User: A tyrosine on a helix near the start of a Staphylococcus DUF3168 domain-containing protein lies in the middle of a site for a nanobody.

The target sequence is: MSRHPLVRMYQLINSNDELVQLIKSKQKTKTDELPIFTFKIPETYQKTEYAPFIRLTVINLGNAVYRDNDSDHYLFSFAVETFAKSISEAYEISQKIISIFKTIDSKCFAQDLSEDEEFSLYNNMLSFRVLLNGKEQ

The starting nanobody is: QVKLQESGGGLVQPGGSLRLSCASSVPLGTLEAIGWYRQAPGKQRELVAGIFSGGVIEYADSVKGRFTISRDDAKNTVFLQMNSLTTEDTAVYYCNAVLMRDYLLRMYWGQGTQVTVSS

How do they meet?

Expert: Every structure and effect here comes from a prediction model's assessment of the interface, with no experimental confirmation. Numbering is sequential along each chain, not by an antibody scheme.

That tyrosine is the target's Tyr10, and the binder's CDR3 residues Val98, Leu105 and Met107 pack on it. CDR3 also forms backbone hydrogen bonds to target strand residue Thr38, while CDR2 covers the target's N-terminus around Arg3. The starting design is the first parent, meaning the best design so far, on which new mutations are made.

User: What does Arg106Asn in CDR3 do?

Expert: Predicted affinity decreases sharply. The parent's Arg106 forms a salt bridge with target Glu33, and the variant has no reliable pose. Asparagine is shorter and neutral, so losing that charge pair is a plausible cause.

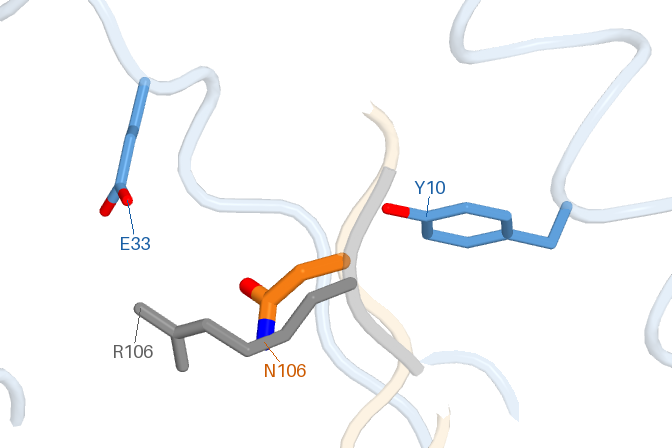
Arg106Asn near target Tyr10 and Glu33, with the old side chain gray, the new one orange and target residues blue. These views use one predicted model apiece and draw its polar contacts as dashes; the text counts only contacts that most of the models share.

User: What about Val56Ser with Leu104Ala?

Expert: Predicted affinity is essentially unchanged, so the parent stays. In CDR2, Val56 packs on target Met1 and Ser2, while serine keeps only Ser2. In CDR3, Leu104 rests on target Lys40, while alanine just grazes Thr38. Neither original contact seems essential in this pose.

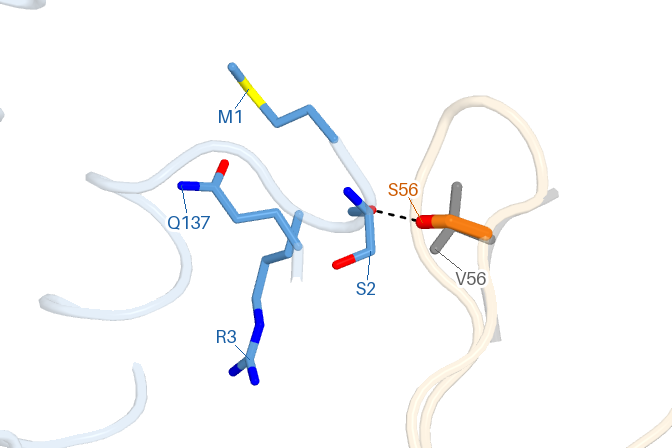
Val56Ser beside target Met1, Ser2, Arg3 and Gln137.

User: And Met100Val with Arg106Ile?

Expert: This design is far less likely to bind, by the model, and cannot be placed with confidence. Met100 has no stable target contact in the parent, whereas isoleucine at 106 removes the charge that pairs with target Glu33. That echoes Arg106Asn, though Met100Val may contribute.

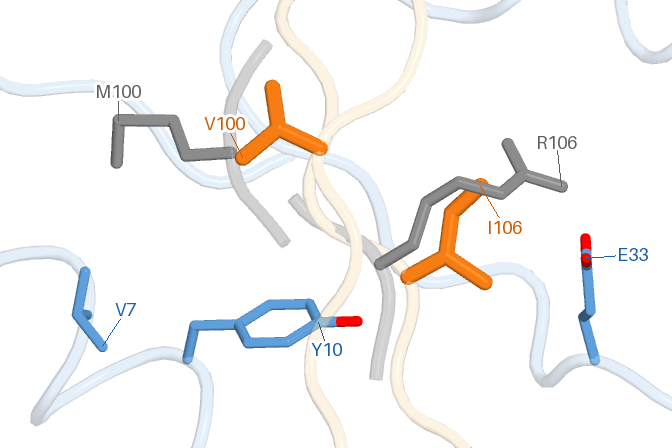
Arg106Ile and Met100Val with target Val7, Tyr10 and Glu33.

User: How does Val98Tyr fare?

Expert: It brings a large decrease in predicted affinity. The binder's Val98 sits against target Tyr10 and Gln11, and with tyrosine the pose becomes uncertain. A large aromatic ring probably lacks room so close to the helix.

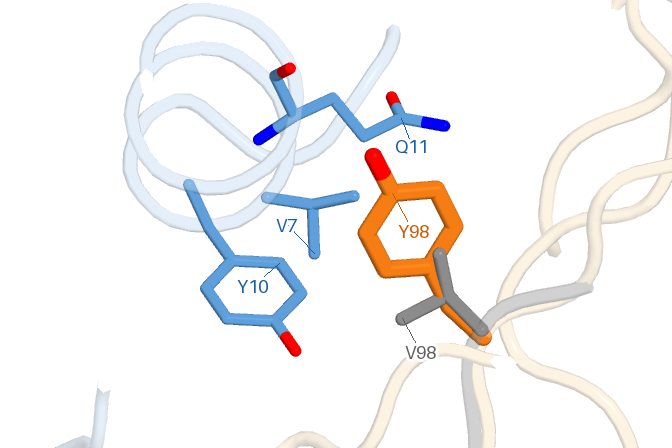
Val98Tyr laid onto the parent's pose, near target Val7, Tyr10 and Gln11.

User: Suppose CDR3 takes Asn96Leu, Leu105Val and Tyr108Thr together.

Expert: Predicted affinity decreases steeply, and no dependable pose emerges. In the parent, Asn96 only brushes target Gln11 and Tyr108 has no lasting contact, but Leu105 packs on target Val7, Tyr10 and Thr38 and makes a backbone hydrogen bond to Thr38. Valine may be too short for that patch, although the mutations cannot be separated.

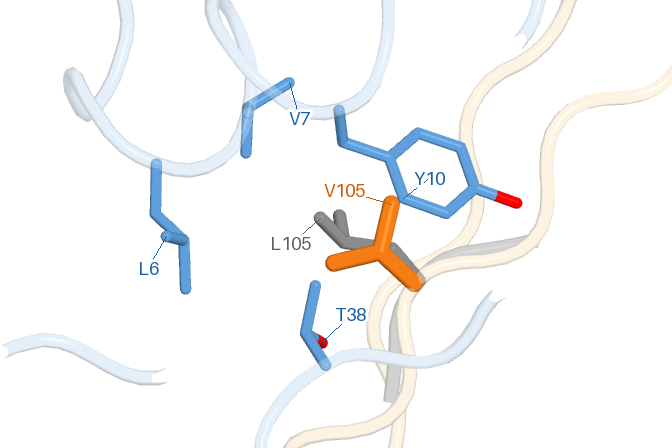
Leu105Val among target Leu6, Val7, Tyr10 and Thr38.

User: What happens with Asp102Asn?

Expert: The model rates it less likely to bind and leaves its pose unresolved. The mutation removes a negative charge from CDR3, but Asp102 has no consistent target contact, so the contacts do not explain the result.

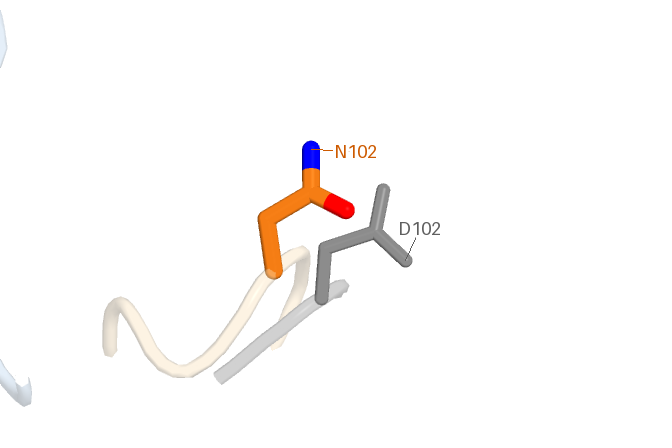
Asp102Asn laid onto the parent's pose, with no target residue near enough to draw.

User: What do Phe52Tyr and Val56Phe do in CDR2?

Expert: Predicted affinity increases, and this becomes the parent. Tyr52 keeps phenylalanine's packing on target Arg3 and adds a hydrogen bond to it. Phe56 gives up target Met1 but spreads over Ser2, Arg3, Glu136 and Gln137. These gains apparently outweigh the contacts that binder Tyr37 and Val98 lose with target Gln11, though neither mutation can take sole credit.

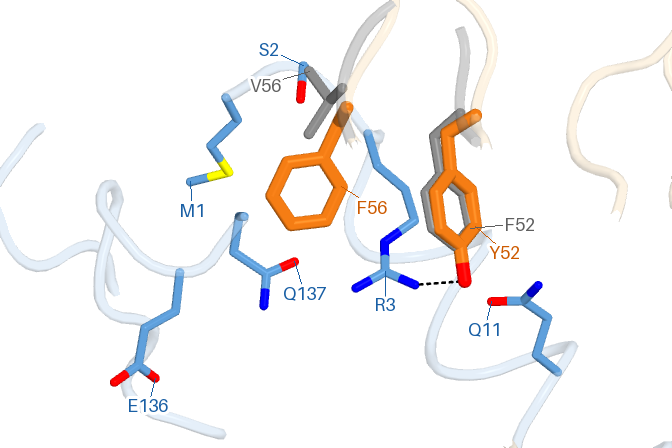
Val56Phe and Phe52Tyr with target Ser2, Arg3, Gln11, Glu136 and Gln137.

User: How about Glu58Phe with Leu105Ile?

Expert: The pair decreases predicted affinity and leaves the binder's placement in doubt. Phenylalanine cannot replace the salt bridge from CDR2's Glu58 to target Arg3. Isoleucine branches closer to the backbone than leucine, which may disturb the packing on target Val7, Tyr10 and Thr38. Either could be responsible.

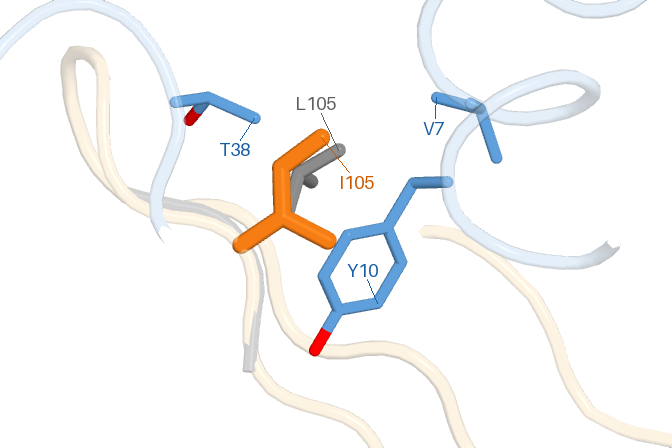
Leu105Ile beside target Val7, Tyr10 and Thr38.

User: And Glu32Ser, Tyr103Ile and Leu104Glu?

Expert: By the model, binding is much less likely, with no trustworthy pose. The parent's contacts here are all faint: Glu32 in CDR1 with target Val7, Tyr103 with Thr38 and Phe39, and Leu104 with Thr38, Lys40 and Pro42. They do not account for so large a drop.

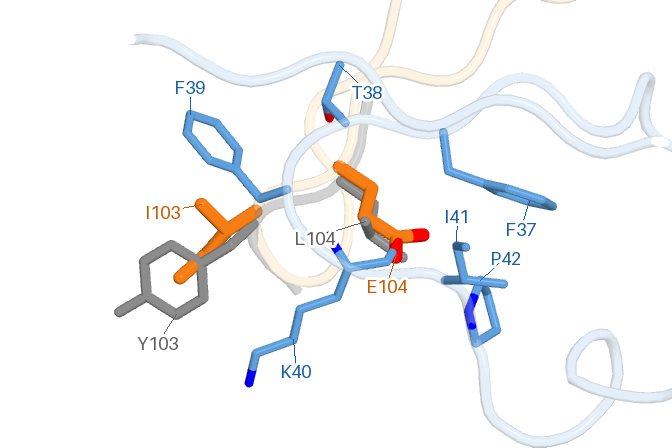
Leu104Glu and Tyr103Ile laid onto the parent's pose, along target Phe37 to Pro42.

User: What does Tyr108Phe change?

Expert: Predicted affinity increases, so the mutation is carried forward. It removes a hydroxyl from a CDR3 ring that only skims target Glu33 before and after, and binder Arg106 stops packing on Glu33. These contacts offer no clear reason for the gain.

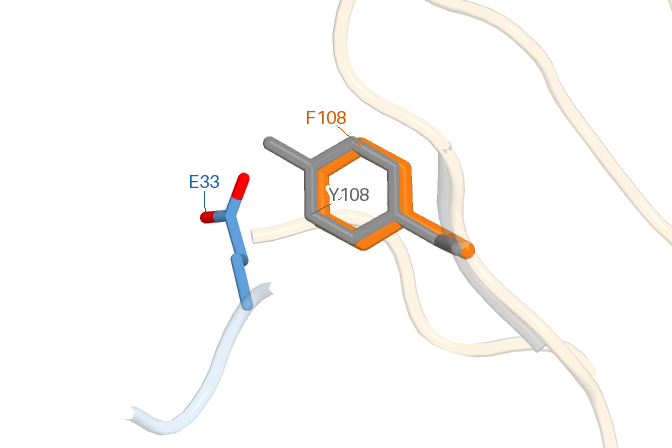
Tyr108Phe near target Glu33.

User: What follows from Tyr52Ile with Phe56Leu?

Expert: A large decrease in predicted affinity. Tyr52 in this parent packs on and hydrogen-bonds to target Arg3 and Gln11, whereas isoleucine only packs on His4 and Arg8. Leu56 keeps target Glu136 but loses Arg3 and Gln137, and binder Glu32 leaves Val7. New packing by binder Leu104 on Phe37 and Arg106 on Glu33 apparently cannot make up for those losses.

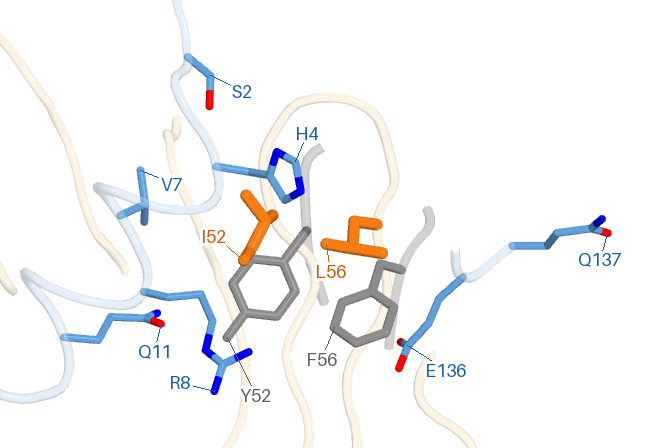
Phe56Leu and Tyr52Ile with target His4, Arg8, Gln11, Glu136 and Gln137.

User: And Tyr52Ala, Phe56Leu and Tyr103Val?

Expert: This design is much less likely to bind, by the model, which settles on no pose. Alanine cannot supply Tyr52's hydrogen bonds, and leucine again replaces the ring on target Arg3, Glu136 and Gln137. Tyr103 bonds to target Thr38 through its backbone, which valine could affect indirectly. The individual effects are unknown.

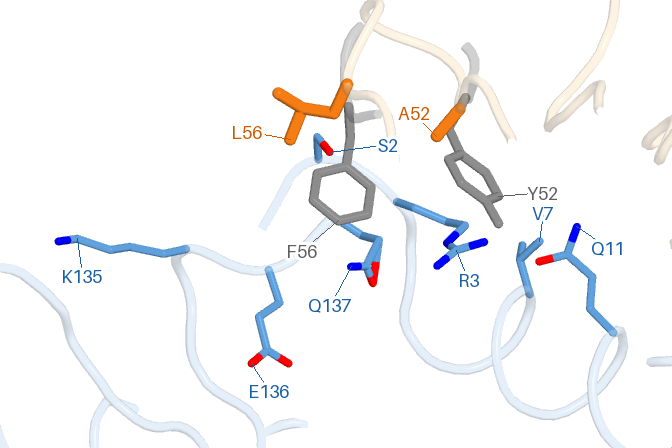
Phe56Leu and Tyr52Ala with target Arg3, Gln11, Glu136 and Gln137.

User: What about Phe56Pro, Leu99Glu and Met100Glu?

Expert: Predicted affinity increases, giving a new parent with a shifted pose. Pro56 packs on target His4 in place of Arg3, Glu136 and Gln137. Glu100 forms a salt bridge with target Arg3 where methionine had no regular contact, while position 99 still has none.

Binder Glu32 also pairs with Arg3, Tyr52 reaches His4 and framework Leu47 meets Arg8, while framework Tyr37 and Gln44 leave target Ser15 and Glu18. Acidic groups around the positive Arg3 may favor this pose, but no mutation is isolated.

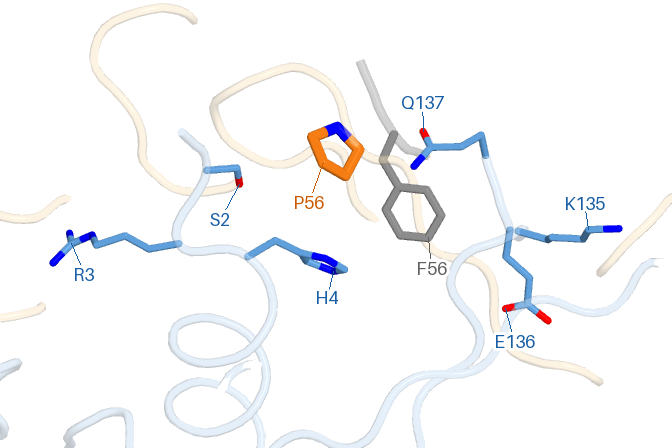
Phe56Pro near target Arg3, His4, Glu136 and Gln137.

User: How do Tyr52Phe and Leu104Arg compare with that parent?

Expert: They make binding less likely, by the model. Phe52 keeps the packing on target His4, Val7 and Gln11 but loses the hydrogen bond to Gln11. Arg104 packs on target Pro35 and Phe37 as leucine does, adding hydrogen bonds to Tyr45 and the Glu33 backbone. The missing hydroxyl, or a charge on that nonpolar patch, may cost more than the new bonds return.

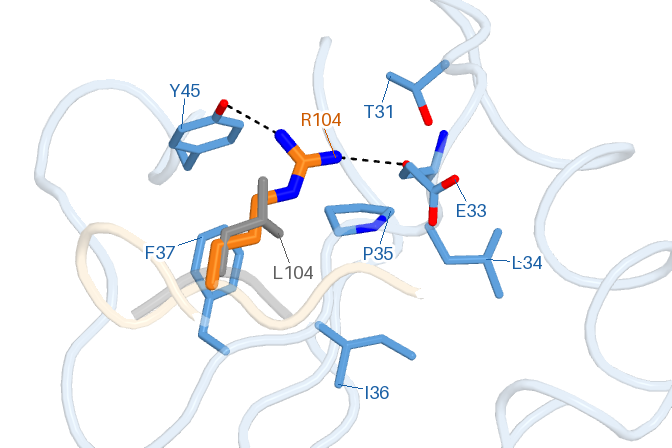
Leu104Arg with target Glu33, Pro35, Phe37 and Tyr45.

User: What does Tyr103Trp do?

Expert: Predicted affinity decreases greatly. Tyr103 makes a backbone-to-backbone hydrogen bond with target Thr38 and packs on Lys40, while tryptophan only grazes Thr38 and Phe39. The pose moves: binder Gln39 gains target Asp17 and Leu105 gains Val7, but Glu32, Leu47 and Tyr52 lose Arg3, Arg8 and His4, respectively. The larger ring may prevent CDR3 from lying along the strand.

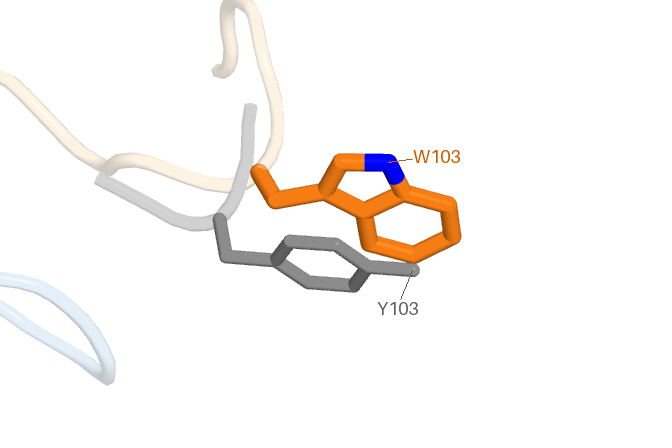
Tyr103Trp with the old binder laid onto the new pose, and no target residue near enough to draw.

User: And Asp102Pro with Leu104Ile?

Expert: The model finds this design far less likely to bind. Pro102 loses aspartate's light touch on target Pro42, and Ile104 keeps Phe37 but loses Pro35. In the altered pose, binder Tyr52 returns to Arg3 and Tyr37 to Ser15, while the same Glu32, Leu47 and Tyr52 contacts disappear. Proline and a beta-branched residue both restrict the backbone, so either may reshape CDR3.

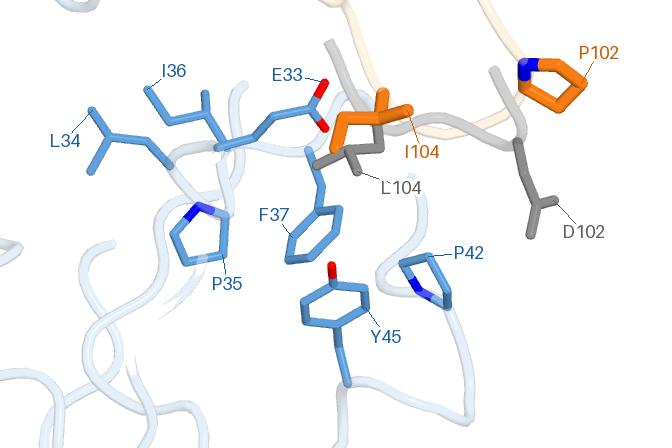
Leu104Ile and Asp102Pro with target Pro35, Phe37 and Pro42.

User: What about Ala33Ser with Glu100Asp?

Expert: There is a large decrease in predicted affinity. In CDR1, Ser33 hydrogen-bonds to target Gln11, which alanine only brushes, but Asp100 loses the salt bridge to target Arg3. The pose shifts with the same gains and losses for binder Tyr37, Tyr52, Glu32 and Leu47 as in the previous design. Aspartate may be too short to reach Arg3, though serine could also contribute.

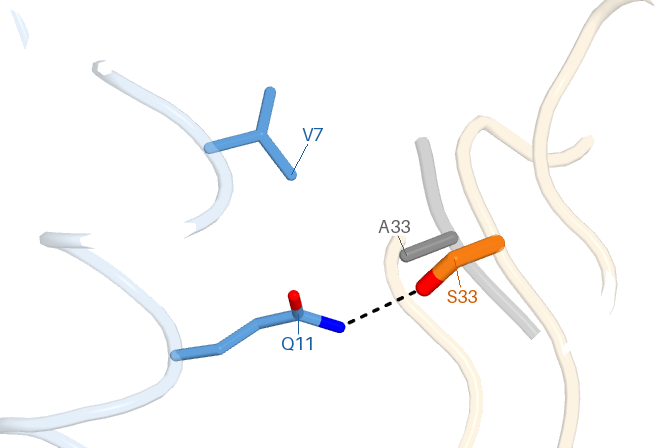
Ala33Ser beside target Val7 and Gln11.

User: Which design is best overall?

Expert: The one carrying Phe52Tyr, Val56Pro, Leu99Glu, Met100Glu and Tyr108Phe relative to the start. Its predicted affinity is far higher, and its interface is modelled with confidence.

Its sequence is: QVKLQESGGGLVQPGGSLRLSCASSVPLGTLEAIGWYRQAPGKQRELVAGIYSGGPIEYADSVKGRFTISRDDAKNTVFLQMNSLTTEDTAVYYCNAVEERDYLLRMFWGQGTQVTVSS

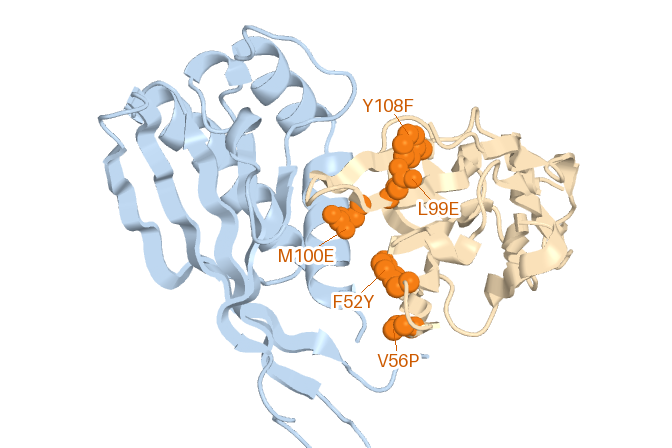
The whole final complex, with the target pale blue, the binder pale orange and side chains that differ from the start as orange spheres.

User: What does this target want from a binder?

Expert: The predictions favor nonpolar packing on the helix around target Tyr10: a compact valine at binder position 98, leucine at 105 and methionine at 107. Along the target's strand, they favor Tyr103 and Leu105 making backbone hydrogen bonds to Thr38 and Ile36, with Leu104 on Pro35 and Phe37. In CDR2, Tyr52 offers a ring for target His4 and Val7 and a hydroxyl for Gln11, with Pro56 also against His4.

Complementary charges surround this core. Binder Glu32 and Glu100 pair with target Arg3, Glu58 with Arg8, Arg106 with Glu33 and Lys64 with Glu136, although binder Asp61 also lies near that last negative charge.

The single mutations argue against a bulky ring at 98, tryptophan at 103 and asparagine at 102 or 106. Less certainly, the combined ones argue against aliphatic residues at 52, beta-branched residues at 105 and a shorter acid at 100. An added hydrogen bond does not by itself raise predicted affinity, and the model favors designs that keep both the strand pairing and the salt bridges to Arg3.